# Mutating a nanobody against an ABC-type transport auxiliary lipoprotein

Target sequence: MNAHRISIVSLLGAVFLVTSCQQLPEQLGLAVELKPVAGRLTAVNPNDVVVAPIEFAEEGLQAPEQLLRQAAVGSLIARRYAPLSLGFVDASIPESLAGGVLKASYRPGSLGEDAVLRIIVHEWDTSLWDLRNALMVDLEFIMEDPGDSGQELWHARMKQRFDFEKQARTAATESALLSVAMRVMTDEICSQLPQRAVLPGAQ

Starting nanobody (VHH) sequence: QVQLVESGGGLVQPGGRLRLSCAASGFSLRIDSIQWYRQSPGTERELVAAIDLGTGSTDYGDSVKGRFTISRDNAKTTVYLEMNSLKPEDTATYYCSAIRRVISYWGRGTQVTVSS

Predicted complex (target, then binder):
Amino acid sequence: MNAHRISIVSLLGAVFLVTSCQQLPEQLGLAVELKPVAGRLTAVNPNDVVVAPIEFAEEGLQAPEQLLRQAAVGSLIARRYAPLSLGFVDASIPESLAGGVLKASYRPGSLGEDAVLRIIVHEWDTSLWDLRNALMVDLEFIMEDPGDSGQELWHARMKQRFDFEKQARTAATESALLSVAMRVMTDEICSQLPQRAVLPGAQ
Amino acid sequence: QVQLVESGGGLVQPGGRLRLSCAASGFSLRIDSIQWYRQSPGTERELVAAIDLGTGSTDYGDSVKGRFTISRDNAKTTVYLEMNSLKPEDTATYYCSAIRRVISYWGRGTQVTVSS
């Protein structure tokens, strides 16, 4: 079991926690870091998941929020979870009331979901996008139970450079390239997400 | 992992005052807003006061405006509700809610009873 990263520059790789691949050993330059929440997700084995609106760690950070959420939905489905459609989720969040101070909010569990996936963007660096189709990202995925305090079920963080030059050569449009890029990233951070178990007799 | 702990409730005579506290912990990112709600048995939950933690702006329910004040201690992520000129109709369980992005988190509530 090895985390694969793409790195061909050993010194720069160390600086970025590196998009480059150090196939073995996985402990050096890991792309995805699991936080110690071992066993809770598999014990709970949630089915229906809400992918919440993106959280940004700092003011001024920007990312393609809807594309990233849609990609996360795809990564969850691939691991046999049943995420609620983003259209349903977003329509179920009340609009802010006139007057400004009251915030629209969603209370976990209110949509019947078994878990909430929070996506937190800590870094979204596009400075090399025009030149190399490269992104440097720092993403955090937290799966929480739908209680009032949001107890963590699974937690991963990924700080990594992604080079999409290969994908750019085959993408028909910039929009298609962005969709592929988002999915590559969400698949990578979800690479260690346990597949949902389908138990005998469970329907 | 996140916790909201209300405190400061109790029994008070009409015309009295109380100060409620909402202590938030376990939040790794900034909380956008903290709101106080109250609920009496058999009624719907009612907004009492809200504060936007980014701007400092406040808002109040009509039934408490002028009598209650929401304020904050930025250093500790603690929000206060100063309740003055209390009336029997203010008797309720008071809940603190914190909103981060669009997700609301709730405390267990603290009881306020106003009776002679």

The target was a Planctomycetota bacterium protein containing an ABC-type transport auxiliary lipoprotein component domain. The site consisted mostly of loops, around target residues A52 to E59, V101 to P108 and D148 to E152, beside strands carrying R118, I120 and E144. In the starting model, the nanobody's CDR3 formed backbone hydrogen bonds with target Y106, CDR1 reached target A57 and I120, and CDR2 met target V101 and K103.

Every structure and every effect on binding described here was computed, not measured. Residues are numbered sequentially along each chain, not by an antibody scheme. Each candidate added mutations to the parent sequence, meaning the best nanobody found up to that point.

## The CDRs around target K103

Candidate 1 carried S33F/D59I. In the parent sequence, S33 of CDR1 rested against target K103, and D59 of CDR2 lay against target V101. Predicted binding was reduced, and the mutations were dropped. The candidate could not be placed reliably on the target, so its contacts were unknown. A phenylalanine may have been too bulky beside the lysine, although the loss of the aspartate could equally have been responsible.

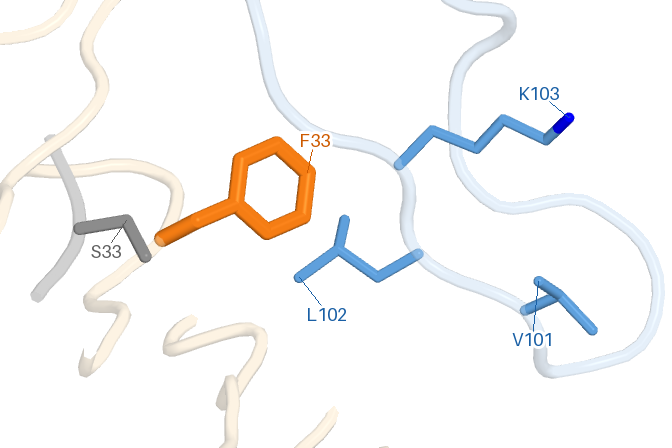
S33F is shown with the old side chain in gray, the new one in orange, and target V101, L102 and K103 in blue. Throughout, dashed lines are the polar contacts of just the one model drawn; the discussion ignores those that don't recur across predictions.

Candidate 2 altered CDR3 with I99V/R101N. I99 had contacted target K103 and S105. R101 had lain along target P53 and E55, with a hydrogen bond to the backbone of target I54 and a salt bridge to target E65. This pair greatly improved predicted binding, and the candidate became the parent sequence.

V99 kept the isoleucine's contacts with one carbon fewer. N101 gave up the salt bridge, stayed against target E55 and hydrogen-bonded to the backbone of target P53. Shorter side chains may have let CDR3 settle more comfortably, with the asparagine amide well suited to a nearby backbone, but neither mutation was tested alone.

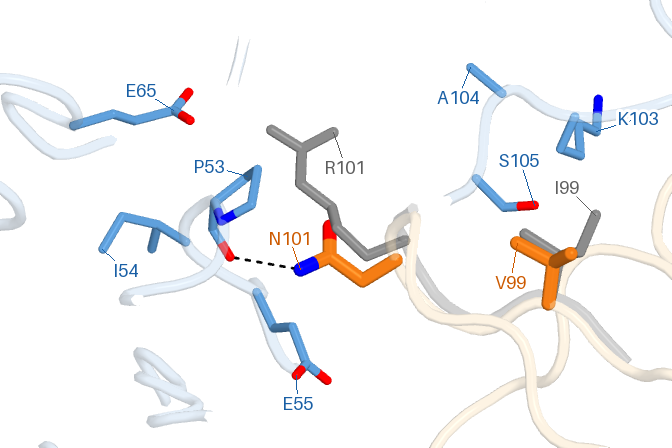
I99V/R101N is shown among target P53, I54, E55, E65, K103 and S105.

## CDR1 and the CDR3 backbone pairing

Candidate 3 introduced L29S/S104E. L29 had sat against target A57 and I120, while S104 had bonded to the backbone of target Y106 through both its own backbone and its hydroxyl. Predicted binding was sharply reduced, so the parent sequence stayed. No dependable model of the complex emerged. Serine would have removed most of a hydrophobic contact at position 29, a plausible cost, but the glutamate's effect could not be separated from it.

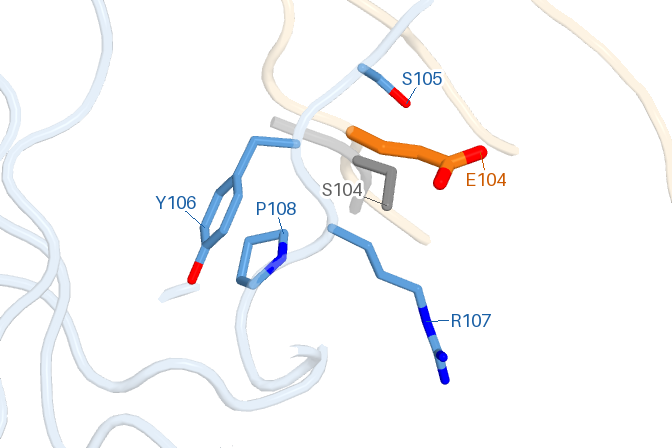
S104E is shown beside target S105, Y106, R107 and P108.

In candidate 4, L29F/R30P replaced the same leucine and its neighbor R30, which in the parent sequence formed a salt bridge with target E59. The result was a large reduction in predicted binding, with no trustworthy placement on the target, and neither mutation was kept. Proline removed the charge and may have distorted CDR1, while the phenyl ring may have fitted poorly where leucine had been.

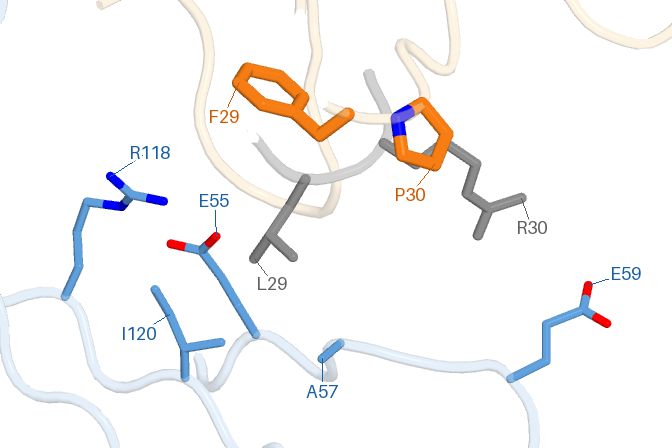
L29F/R30P is shown with target E55, A57, E59, R118 and I120.

Candidate 5, L29S/S104G, removed both the leucine that met target A57 and I120 and the hydroxyl that bonded to target Y106. Predicted binding was reduced, and the candidate was set aside. S29 made no consistent contact with the target, and G104 retained only the backbone pairing with target Y106. Lost hydrophobic contact was again a likely cause, possibly compounded by glycine's flexibility.

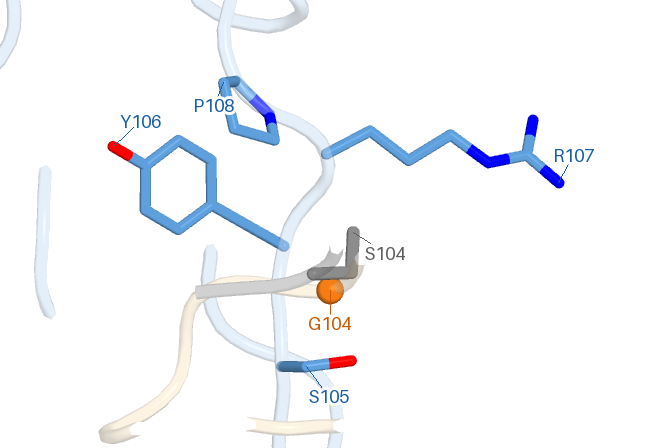
S104G is shown against the target segment from S105 to P108.

Candidate 6 combined S33A/S104E. By this stage S33 only grazed target V101 and K103, and S104 still held the backbone of target Y106. Predicted binding was improved, and both mutations joined I99V/R101N in the parent sequence.

A33 just brushed target K103. E104 preserved the backbone pairing, hydrogen-bonded to target S105 and lay along target S105, Y106 and R107. Elsewhere, binder V102 gained contact with target A104, and binder V2 lost its backbone hydrogen bond to target S149. The glutamate's reach and its negative charge near target R107 offered a likely explanation, although no salt bridge was seen and A33 may have contributed. S104E had also been part of candidate 3, showing that a poor result for a pair need not condemn both mutations.

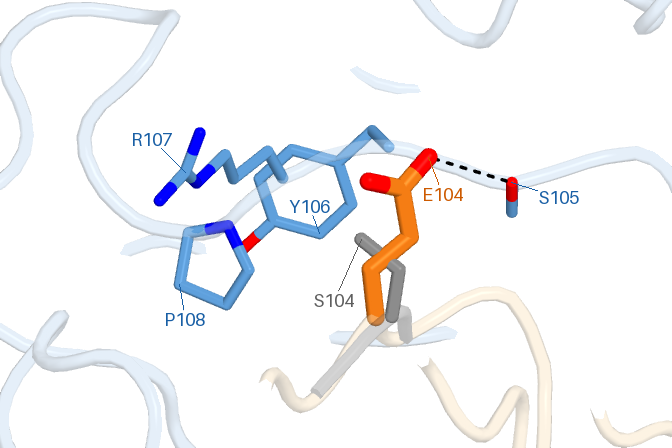
S104E is shown with target S105, Y106, R107 and P108.

## CDR2 and CDR3 along target V101 to P108

Candidate 7 changed CDR2 with A50V/D59S. A50 had made only glancing contact with target V101 and L102, and D59 had leaned on target V101. Predicted binding was strongly reduced, and the pair was discarded. The modelled complex was too uncertain to interpret. A branched valine may have crowded position 50, or serine may have been too short to replace the aspartate.

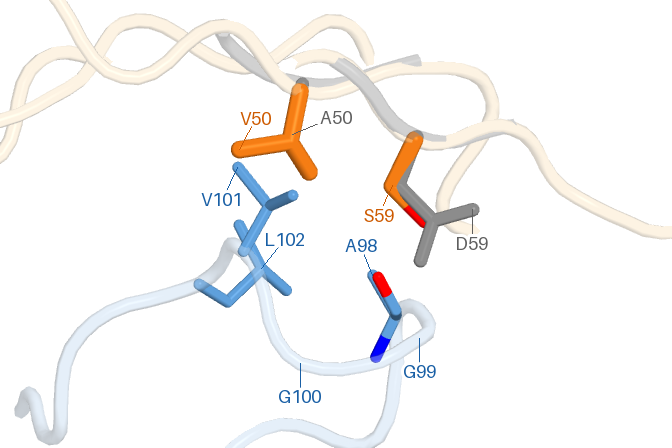
A50V/D59S is overlaid on the parent's pose near target A98 to L102.

Candidate 8 carried V99I/I103M, restoring the original isoleucine at position 99. V99 had touched target S105, and I103 had nestled against target P108 and R118. These mutations greatly reduced predicted binding and were not retained. No reliable binding mode was found. Flexible methionine may have supported the extended CDR3 backbone less well than β-branched isoleucine. The result also fitted a preference for valine at position 99, without proving one.

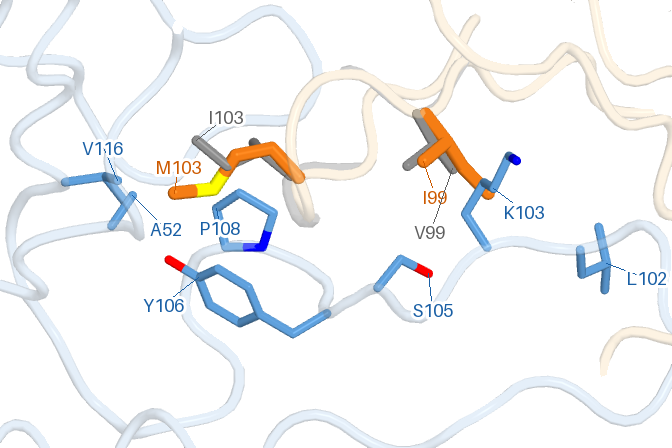
V99I/I103M is overlaid on the parent's pose with target K103, S105, Y106, P108 and V116.

With A50L/E104K, candidate 9 enlarged the alanine bordering target V101 and L102 and reversed the charge of the glutamate lying along target S105 to R107. Predicted binding was much reduced, leaving the parent sequence in place. Although the new contacts could not be established, lysine would have brought a positive charge close to target R107, and leucine may have been too large for position 50.

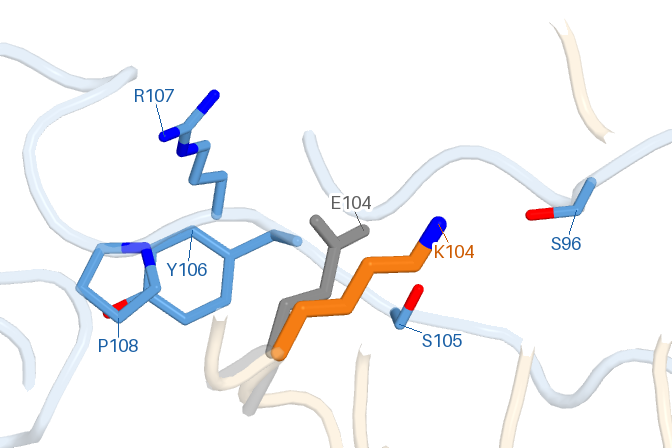
E104K is superimposed on the parent's pose beside target S96 and S105 to P108.

Candidate 10 was D59N/E104R. D59 had contacted target V101, and the E104 side chain had hydrogen-bonded to target S105. A large reduction in predicted binding followed, without a credible structure, and the candidate was dropped. Repulsion was a reasonable suspicion, since target R107 already had binder R45 nearby. The pair also removed the charge at position 59, so the arginine could not take all the blame.

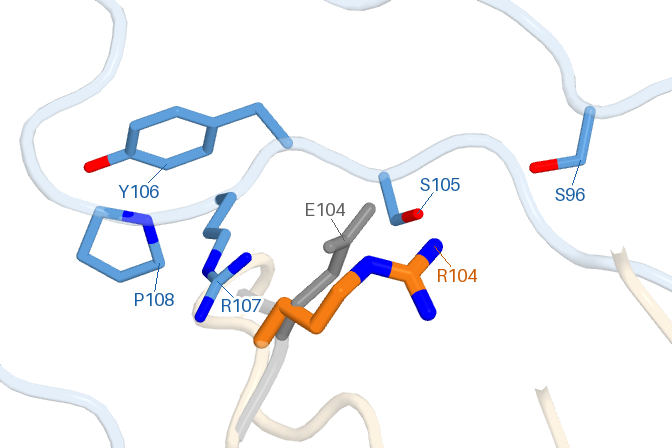
E104R is superimposed on the parent's pose near target S105, Y106 and R107.

Candidate 11 paired S57T/E104W. S57 of CDR2 had only skimmed target V101, whereas E104 had run alongside target S105 to R107. Predicted binding was heavily reduced, and neither change went forward. The nanobody's position on the target was unresolved. Threonine was a modest change at the rim, which made the bulky, uncharged tryptophan the likelier cause.

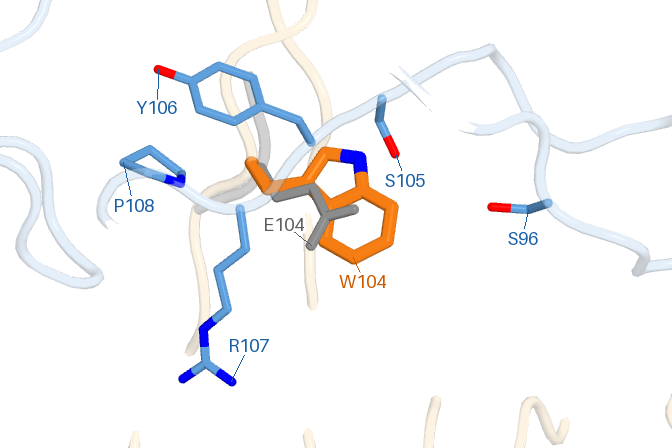
E104W is placed on the parent's pose with target S96 and S105 to P108.

## Polar contacts of CDR2 and CDR3

Candidate 12 introduced I103D/Y105F. I103 had rested on target P108 and R118. Y105 had hydrogen-bonded to target E144 and contacted target E144, S149 and G150. Predicted binding was greatly reduced, and the parent sequence was kept. No clear pose was obtained. Aspartate might have seemed a natural partner for target R118, but it would have put a charge into a contact previously made by a hydrophobic side chain. Phenylalanine, meanwhile, lacked the hydroxyl needed to bond to target E144.

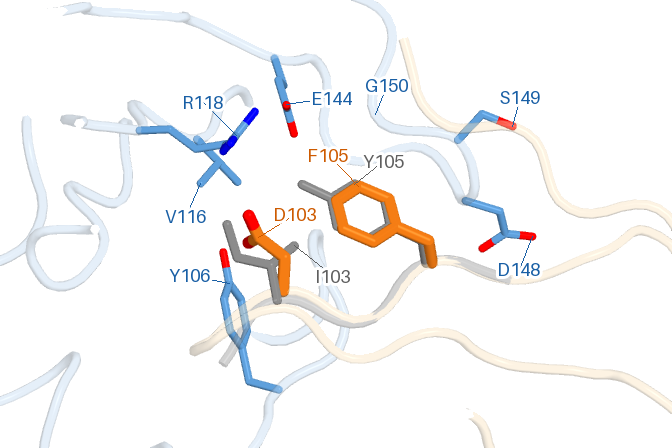
I103D/Y105F is overlaid on the parent's pose among target Y106, R118, E144 and S149.

Candidate 13, D52Y/D59Y, placed tyrosines in CDR2. D52 had formed a salt bridge with target K103, and D59 had adjoined target V101. The substitutions sharply reduced predicted binding and were rejected. The model gave no dependable contacts, but tyrosine could not have supplied a countercharge for the lysine, and the rings may have crowded the target loop.

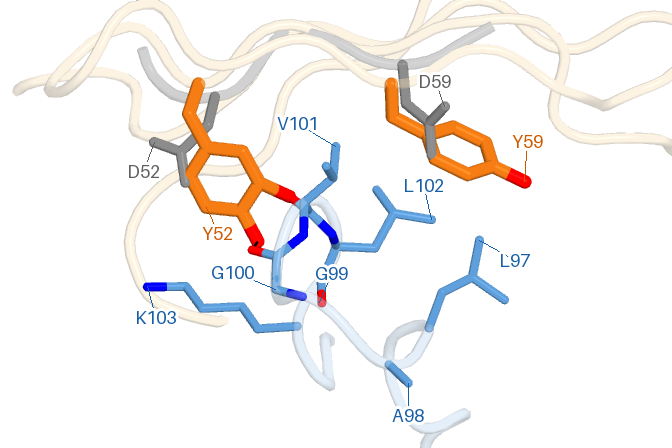
D52Y/D59Y is shown beside the target loop from L97 to K103.

In candidate 14, S57P/E104G replaced the serine at the edge of target V101 and removed the side chain that bonded to target S105. Predicted binding was strongly reduced, so these mutations were also left behind.

P57 still only grazed target V101. G104 kept the backbone pairing with target Y106 but lost the glutamate's other contacts. Binder D32 and V102 lost contact with target K103 and A104, respectively. In exchange, binder V2 regained its hydrogen bond to target S149, and binder L29 and A33 settled against target E55 and K103, respectively. This suggested that backbone pairing could not make up for the glutamate side chain, although proline may also have strained CDR2.

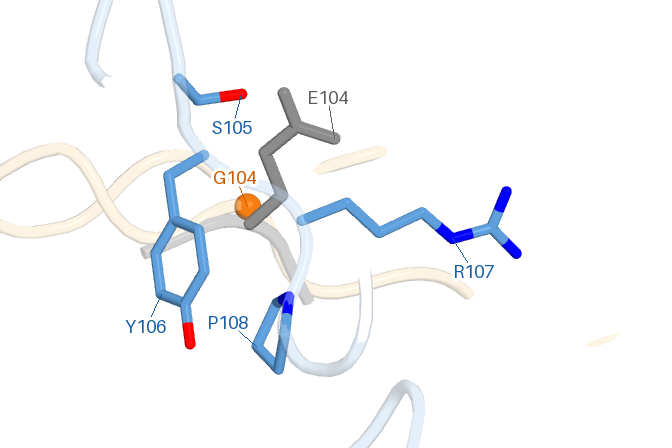
E104G is shown next to target S105, Y106, R107 and P108.

Candidate 15 carried D52E/R100Y. D52 had paired with target K103. R100, which began with a salt bridge to target E55, by now formed one with target E144 while lying near the like-charged target R118. Predicted binding was reduced by a wide margin, and the parent sequence stood. No convincing complex was modelled. Losing the bridge to target E144 may have outweighed any relief from repulsion, and the longer glutamate may have met target K103 at a poorer angle.

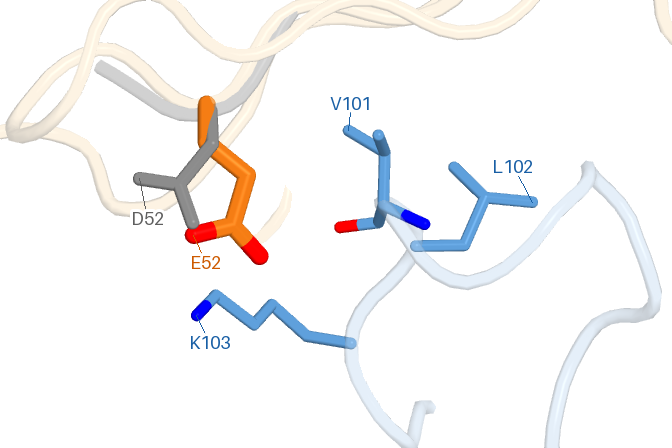
D52E is overlaid on the parent's pose with target V101, L102 and K103.

## The whole interface

The best design was candidate 6, which carried S33A/I99V/R101N/S104E relative to the start. Its predicted binding was greatly improved over the starting nanobody, and its interface was modelled with moderate confidence.

Final sequence: QVQLVESGGGLVQPGGRLRLSCAASGFSLRIDAIQWYRQSPGTERELVAAIDLGTGSTDYGDSVKGRFTISRDNAKTTVYLEMNSLKPEDTATYYCSAVRNVIEYWGRGTQVTVSS

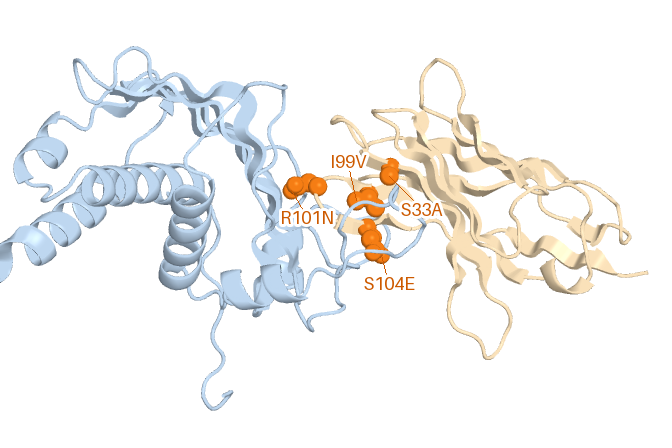
The final complex is shown with the target in pale blue, the nanobody in pale orange, and the side chains of S33A/I99V/R101N/S104E as orange spheres.

Because mutations always came in pairs, preferences at single positions remained inferences. The predictions favored an interface centered on CDR3, with the backbones of binder residues 102 and 104 paired to target Y106. Around that pairing, they favored compact, branched hydrophobic side chains at binder positions 99, 102 and 103, a short amide at 101 facing the backbone of target P53, and glutamate at 104 beside target S105 and R107. Binder R100 and Y105 supplied a charge and a hydroxyl for target E144.

On the flanks, the favored binder kept L29 against target A57 and I120, R30 paired with target E59, D52 paired with target K103, and D59 against target V101, with small residues at positions 33 and 50. The predictions disfavored pairs that added bulk at either small position, put a positive charge, tryptophan or glycine at 104, removed the salt-bridging charge at 30, 52 or 100, or replaced binder L29, S57, D59 or I103.